Mutating a nanobody against a spermine/spermidine acetyltransferase

The surface this nanobody covers is a stretch of β-strand, the loop that follows it and the helices on either side. It belongs to a spermine/spermidine acetyltransferase from Rhodobacterales, and it mixes hydrophobic side chains with several charged ones.

Target sequence: MALLDAALRQLSADLGDAHSAGLDALRAGLTGKIPAAYGLLALEGDLIGAALFGPLFSTVRGAAGVYVSDLWVTEAARGQGLGRTLLSEVARRAGTLWQAEWMMLAVYAHTPASRRFYERLGFEAQPQATQMRLPQPAMRRLKGEDG

Starting nanobody sequence: QVQLVESGGGLVQAGDSLRLSCAASGRTDSIVLVAWFRQAPGKEREFVAAIIWSGGSTYYADSVRGRFTISKDNAKNTVNLRMNSLKSEDTAIYYCAAIVGDPGRITIVFVGDLYWGQGTQVTVSS

Predicted complex (target, then binder):
Amino acid sequence: MALLDAALRQLSADLGDAHSAGLDALRAGLTGKIPAAYGLLALEGDLIGAALFGPLFSTVRGAAGVYVSDLWVTEAARGQGLGRTLLSEVARRAGTLWQAEWMMLAVYAHTPASRRFYERLGFEAQPQATQMRLPQPAMRRLKGEDG
Amino acid sequence: QVQLVESGGGLVQAGDSLRLSCAASGRTDSIVLVAWFRQAPGKEREFVAAIIWSGGSTYYADSVRGRFTISKDNAKNTVNLRMNSLKSEDTAIYYCAAIVGDPGRITIVFVGDLYWGQGTQVTVSS
Repeated sequence: MALLDAALRQLSADLGDAHSAGLDALRAGLTGKIPAAYGLLALEGDLIGAALFGPLFSTVRGAAGVYVSDLWVTEAARGQGLGRTLLSEVARRAGTLWQAEWMMLAVYAHTPASRRFYERLGFEAQPQATQMRLPQPAMRRLKGEDG
Repeated sequence: QVQLVESGGGLVQAGDSLRLSCAASGRTDSIVLVAWFRQAPGKEREFVAAIIWSGGSTYYADSVRGRFTISKDNAKNTVNLRMNSLKSEDTAIYYCAAIVGDPGRITIVFVGDLYWGQGTQVTVSS
């Protein structure tokens, strides 16, 4: 987990901090006492990509799944199918570790090229579902902690 | 198989410098990355620094950036951690770890697959 944190810092610099601000927030969560995610690094002499993923379960789907919270490739390594390669290895690892049979991720609304990439791999949009997030101040109150 | 042996630990005073070494032996041509971790009393093991074996890129935890330097000695198959401006918070057992793979090609590495050394104690007194 901590090695993945170092990789995230390098990739954030390569991708531009403004475009990858979410990576820093996820990095903070991954350095906790009980890690909630797994990581892959792609190396070719240097670090050229990474993926973060963790288990999901859905009784509606009847099987464990995998959520890919981050997928990125350095600009110099783009166009070589590395994104597909990383997702393939995520699927194999999640299948081995917790018998994952499906994969989920989220794309930002303003990234149509990313959406097309995932659609070519066979991902289907879930327009009937809305993500809801409880931010940290409210989460602390729900846990019964004072601010 | 890869074996890692740390050395260079000891007792020093705050503000001092110390150099740790990690000697790799066995099938060292399979090493892709070497990292240092540390574990303070009562705490979980945490990342300190890493170096990519072939490319030489380095990575540091925020708590040590600017104070510690990781480097590789190609002639001796060792990785060094130079620790400057040591603080009492740096007191820990320091572990060397390696990731193995195929360094001549794109290697996909699962972050949980590490070969560990036995550790070397660093104690920084006020």

Every structure and outcome here is computed rather than measured, with each effect judged by comparing predicted interfaces. Numbering runs sequentially along each chain and follows no antibody scheme. Residues belong to the binder unless identified as the target's. Each candidate is built from, and compared with, the parent sequence, meaning the best design so far.

1. I106V/D113G changes two CDR3 residues: I106 rests against target E44 and I48, and D113 forms a salt bridge with target R93. Where these mutations are made, predicted affinity slips. No reliable bound structure emerges, so contacts cannot explain the drop, though reduced packing or the missing charge could contribute.

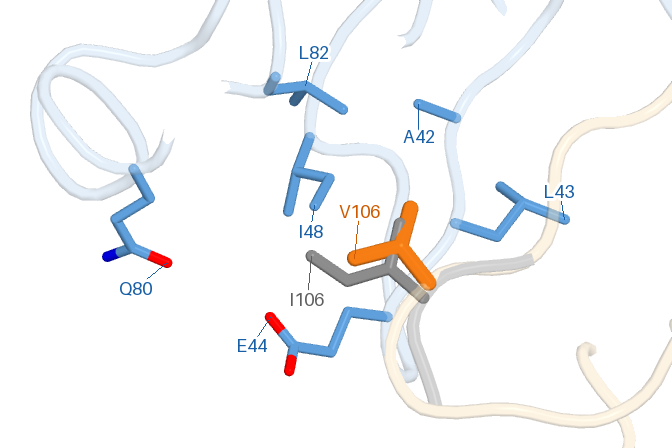
I106V, with the old side chain gray, the new one orange and target residues, including E44 and I48, blue. Dashes in these pictures mark polar contacts in a single prediction; only those that persist from model to model count as bonds in the text.

2. In S57T/V109S/F110D, the original S57 hydrogen-bonds to target D46, V109 pairs its backbone with target L41, and F110 lies against target Y38, L40, F53, R93 and L97. Incorporating all three is predicted to leave affinity about the same, and the parent sequence stays. Both hydrogen bonds survive, L33 gains contact with target L43, and D110 forms a salt bridge with target R93. These gains may offset the lost aromatic packing.

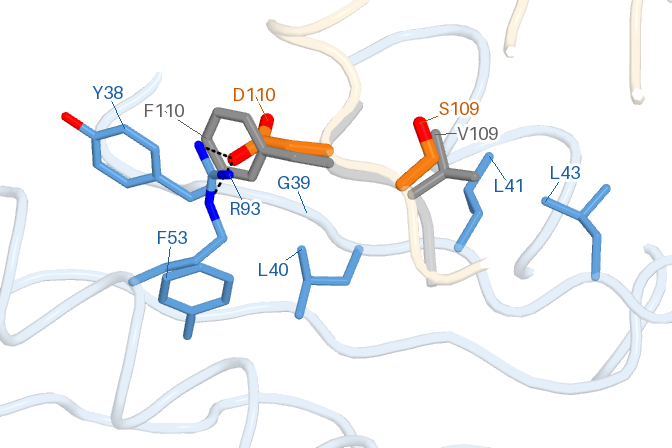
F110D and V109S beside target Y38, L40, L41, F53 and R93.

3. S54R/I108V alters S54, which grazes target G45, and I108, which sits among target L40, A42, T85, L86 and E89. This candidate is likely on par with the parent sequence and is not kept. R54 finds no lasting partner, V108 retains target L40, L86 and E89, and I52 loses target D46. Valine apparently fills enough of the pocket between strand and helix.

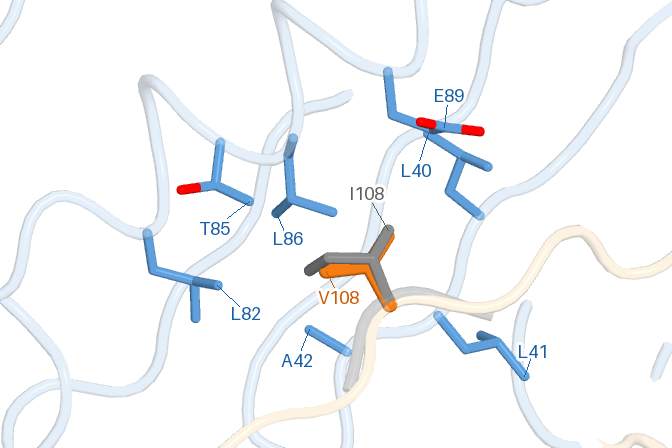
I108V among target L40, A42, T85, L86 and E89.

4. S57E/V109I replaces the residues hydrogen-bonded to target D46 and to the backbone of target L41. The pair is worth a look, because it impairs predicted binding. There is no trustworthy pose to inspect. Repulsion between E57 and target D46 is plausible, but cannot be separated from the added bulk at position 109.

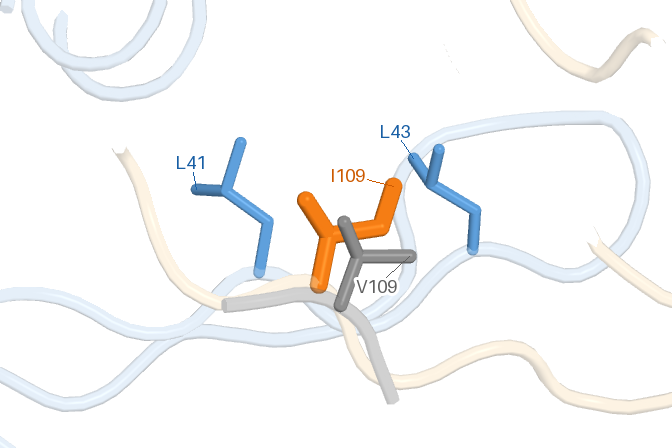
V109I beside target L41 and L43.

5. S57R/Y59G acts on CDR2, where S57 bonds to target D46 and Y59 leans on target A6 and Q10. With these mutations, the binder likely ranks alongside the parent sequence, which is retained. R57 makes a salt bridge with target D46, while G59 has no stable contact and I52 loses its contact with that aspartate. The new charge pair may compensate for the lost packing.

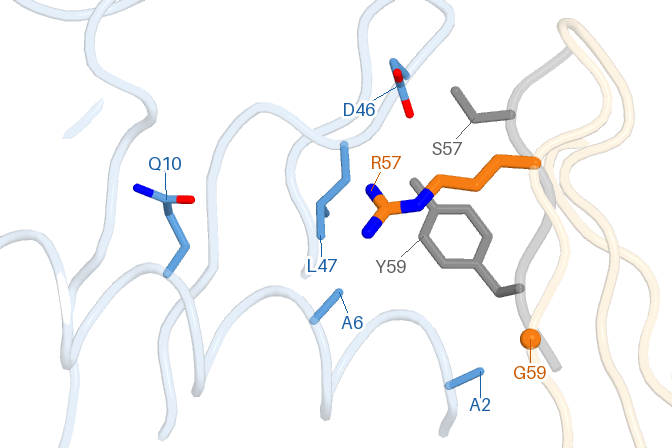
Y59G and S57R near target A6, Q10 and D46.

6. T107D/I108F changes T107, whose backbone pairs with target L43, and I108, in the pocket around target L40 and L86. Where both are made, modelled affinity falls. The binder cannot be placed with confidence, leaving the cause open. A phenyl ring may crowd the pocket, or aspartate may be unwelcome near the target's acidic loop.

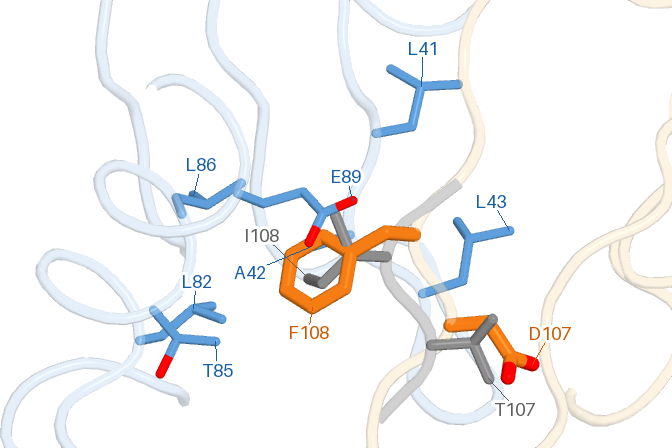
I108F and T107D near target A42, L43, L86 and E89.

7. Y59F/F110N alters two aromatic residues, Y59 against target A6 and Q10, and F110 on the patch around target Y38, L40 and F53. Incorporating them is not expected to alter affinity much, and neither is carried forward. F59 keeps both contacts, suggesting that the hydroxyl is dispensable here. N110 touches only target R93, while I52 gains target L47. The contacts do not clearly explain why losing so much packing costs so little.

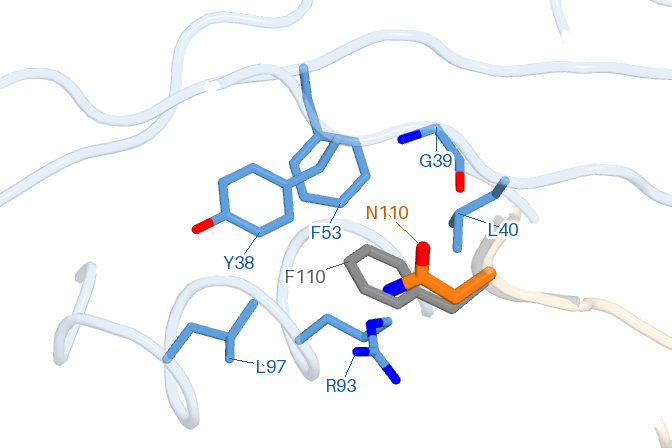
F110N facing target Y38, L40, F53, R93 and L97.

8. L33I reshapes a CDR1 side chain that touches target L3. The resulting binder is likely on par with the parent sequence, which stays. I33 reaches target L43 as well as L3, but that extra hydrophobic contact seems insufficient to make a clear difference.

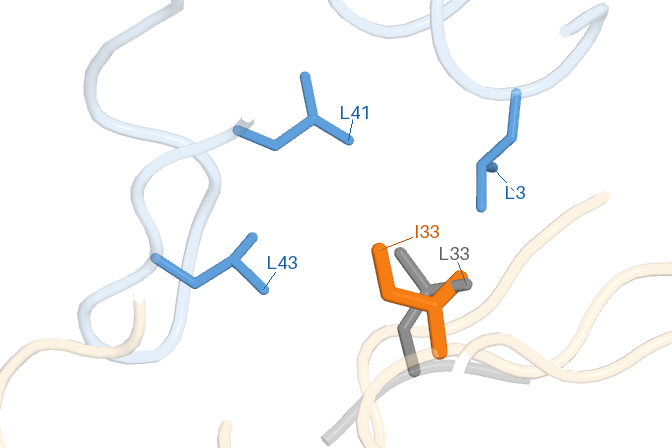
L33I beside target L3, L41 and L43.

9. L33I/L114N combines the same mutation beside target L3 with one at L114, which has no persistent target contact. The combination deserves attention, because it improves predicted binding, and it becomes the parent sequence. I33 again touches target L3 and L43, and N114 has no steady partner. Since L33I alone is neutral, L114N appears to matter, alone or together with it. Contacts do not show how, though an effect on CDR3 conformation is possible.

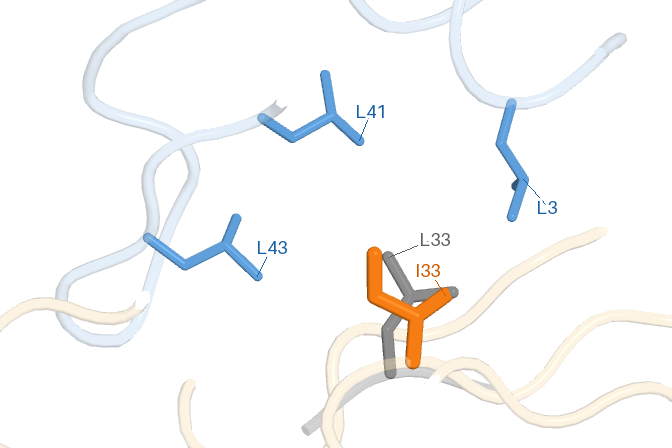
L33I with target L3, L41 and L43 drawn around it.

10. V32Q puts a polar amide in place of a CDR1 valine that rests on target L43. With V32Q, the binder likely ranks above the parent sequence, and the mutation is carried forward. Q32 only brushes target L43, which V109 now packs against, and Y59 loses target Q10. Repacking around that leucine may help, but glutamine makes no new bond to the target that explains the gain.

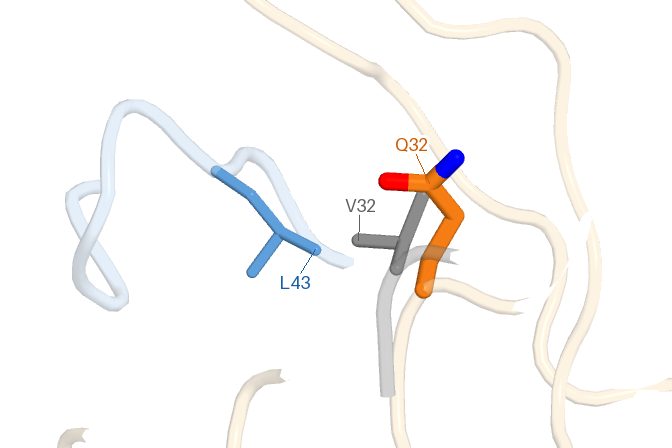
V32Q next to target L43.

11. S57K/V111R changes S57, bonded to target D46, and V111, which touches target G39 and L41 and pairs its backbone with that glycine. Where these mutations are made, predicted affinity drops sharply. K57 contacts target D46 without the hydrogen bond, and R111 trades its contacts, including the backbone bond, for target M1. R105 gains packing on target E44, while I108 loses target L86. Because candidate 5 tolerates a positive charge at 57, disrupted strand pairing at 111 is the likelier cause.

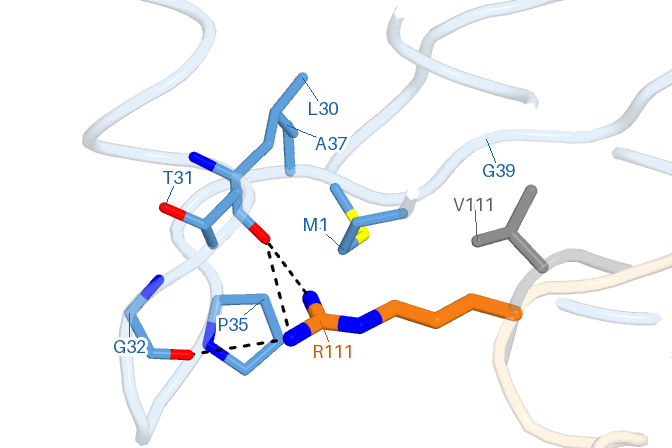
V111R near target M1, L30, A37 and G39.

12. R105K/T107G/I108F alters R105, salt-bridged to target E44, along with T107, paired with target L43, and I108 in its pocket. Incorporating them is predicted to reduce affinity greatly. The contacts do not explain this: the salt bridge, backbone bond and pocket contacts persist, S54 gains a bond to target G45, and V111 reaches target L4. Glycine may loosen the strand, or phenylalanine may fit poorly. Both I108F candidates fare worse, but both also mutate T107.

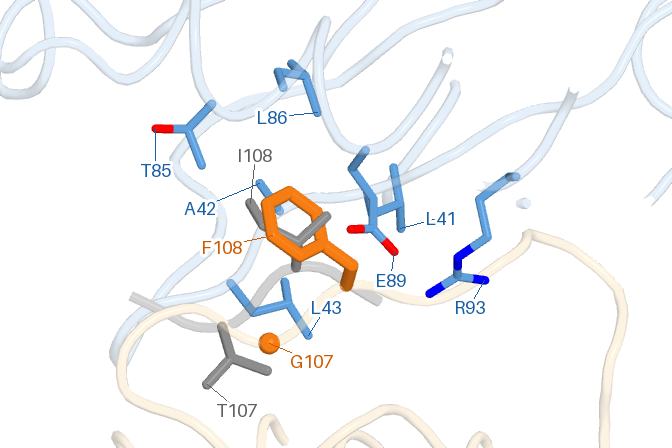
I108F and T107G beside target A42, L43, T85, L86 and E89.

13. I33T/T107L/F110H replaces I33 against target L3 and L43, T107 on the backbone of target L43, and F110 on the patch around target Y38. This is likely a far poorer binder than the parent sequence. No dependable complex is predicted, so the loss cannot be traced. Making two hydrophobic contact residues more polar at once may contribute.

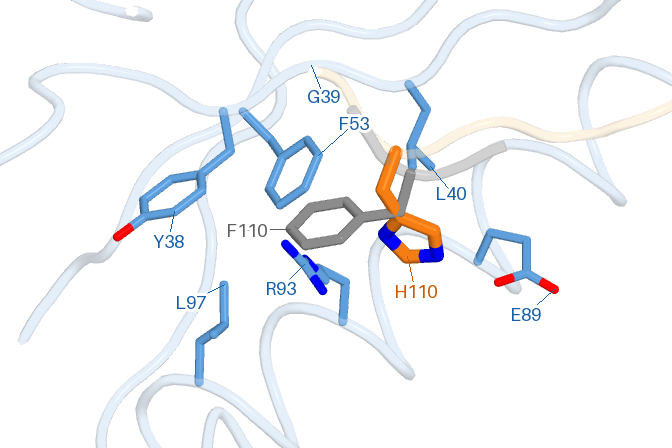
F110H facing target Y38, L40, F53 and R93.

14. F110L removes the ring that touches target Y38, L40, F53, R93 and L97. It is worth examining, because it weakens predicted binding, and the parent sequence stays. L110 keeps the first three contacts only. D113 also loses its salt bridge with target R93, and V109 loses target L43. In this background, the smaller side chain seems to give up reach with nothing in return.

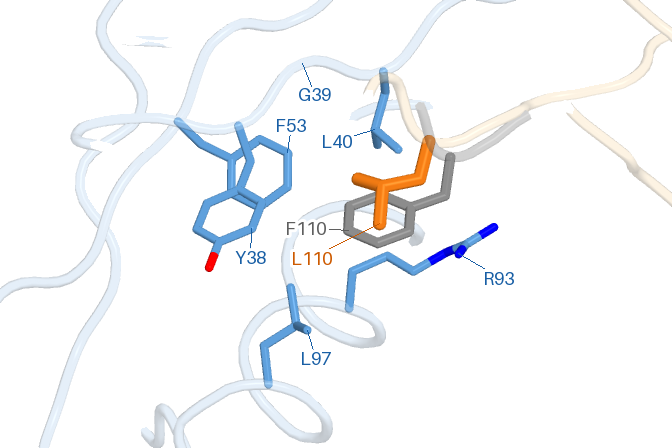
F110L among target Y38, L40, F53, R93 and L97.

15. W53S/F110L/G112N repeats that substitution on the patch around target Y38 and changes W53 and G112, neither of which steadily touches the target. With all three, the binder likely ranks above the parent sequence and replaces it. L110 covers target Y38, L40 and F53, while N112 rests on target Y38 and hydrogen-bonds to the backbone of target A37 and G39. S57 gains a bond to target G45, although I52, I108 and V109 lose packing on target L47, T85 and L41, respectively. The new bonds from N112 plausibly outweigh the cost of F110L, but W53S may also contribute.

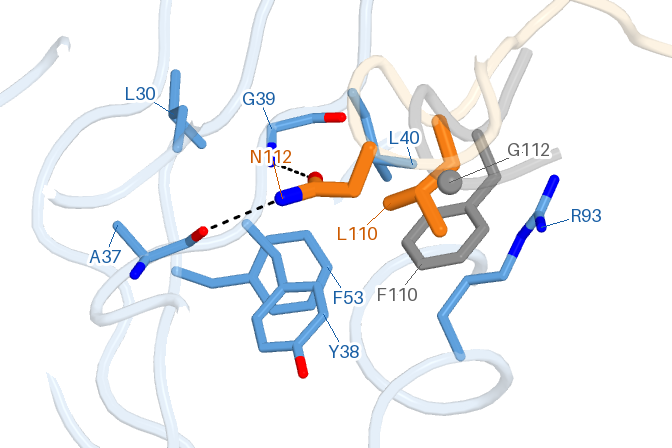
F110L and G112N beside target A37, Y38, G39, L40 and F53.

16. S57N/R105G changes S57, which bonds to the backbone of target G45 and touches target D46, and R105, salt-bridged to target E44. Where both are made, expected affinity slips. N57 preserves the serine's contacts, whereas G105 only skims target L43 and E44. The lost salt bridge, perhaps with added loop flexibility, is the more likely cause.

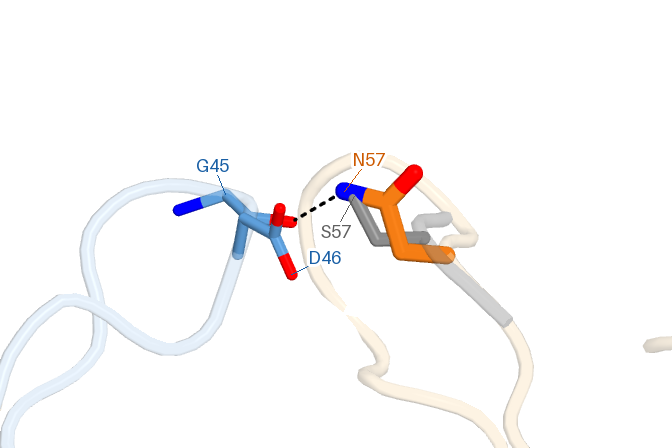
S57N beside target G45 and D46.

17. L110T shortens the side chain lying against target Y38, L40 and F53. Incorporating it is predicted to reduce affinity greatly. T110 keeps only target L40 of the three, and A50 loses target L3. New bonds from T110 and D113 to target R93, and contact between I52 and target L47, do not compensate. This parent sequence seems to depend on hydrophobic coverage at 110, although candidates 2 and 7 tolerate polar residues there in other backgrounds.

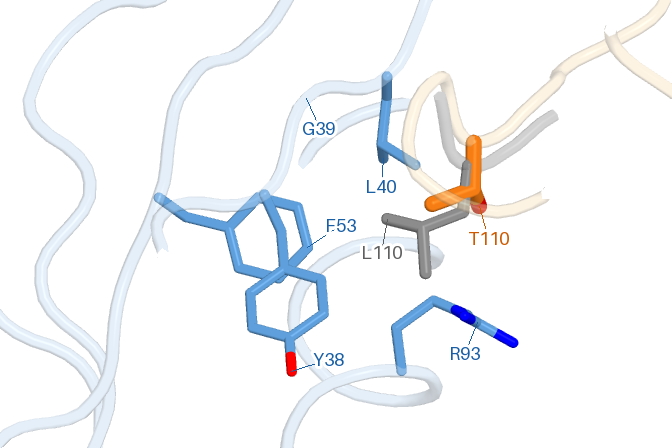
L110T facing target Y38, L40, F53 and R93.

The best design overall is candidate 15, which carries V32Q/L33I/W53S/F110L/G112N/L114N. It is predicted to bind far better than the starting nanobody, and its interface is modelled with confidence.

Final sequence: QVQLVESGGGLVQAGDSLRLSCAASGRTDSIQIVAWFRQAPGKEREFVAAIISSGGSTYYADSVRGRFTISKDNAKNTVNLRMNSLKSEDTAIYYCAAIVGDPGRITIVLVNDNYWGQGTQVTVSS

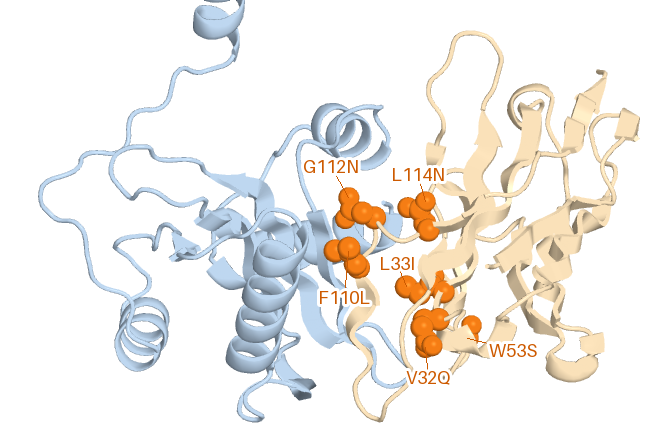
The whole final complex, with the target pale blue, the binder pale orange and the side chains that differ from the start as orange spheres.

Against this target, the predictions favor a CDR3 that lies alongside the β-strand, with binder T107, V109 and V111 pairing their backbones with target L43, L41 and G39. Compact hydrophobic side chains support that pairing: isoleucine or valine at 108, valine at 111 and, in the later designs, phenylalanine or leucine at 110. Leucine is favored there only in the company of G112N and W53S. Polar contacts flank the segment, with N112 bonding to the backbone of target A37 and G39, and R105 meeting target E44.

Outside that segment, the favored design has a hydrophobic I33 against target L3 and L43, a small hydrogen-bonding S57 beside target G45 and D46, and polar residues at 32 and 114 whose benefit may be indirect. The clearest mutation to avoid is threonine at 110 in the final background. On weaker evidence, because each comes with other mutations, the predictions also disfavor arginine at 111, glutamate at 57, glycine at 105, and phenylalanine at 108 combined with the loss of T107.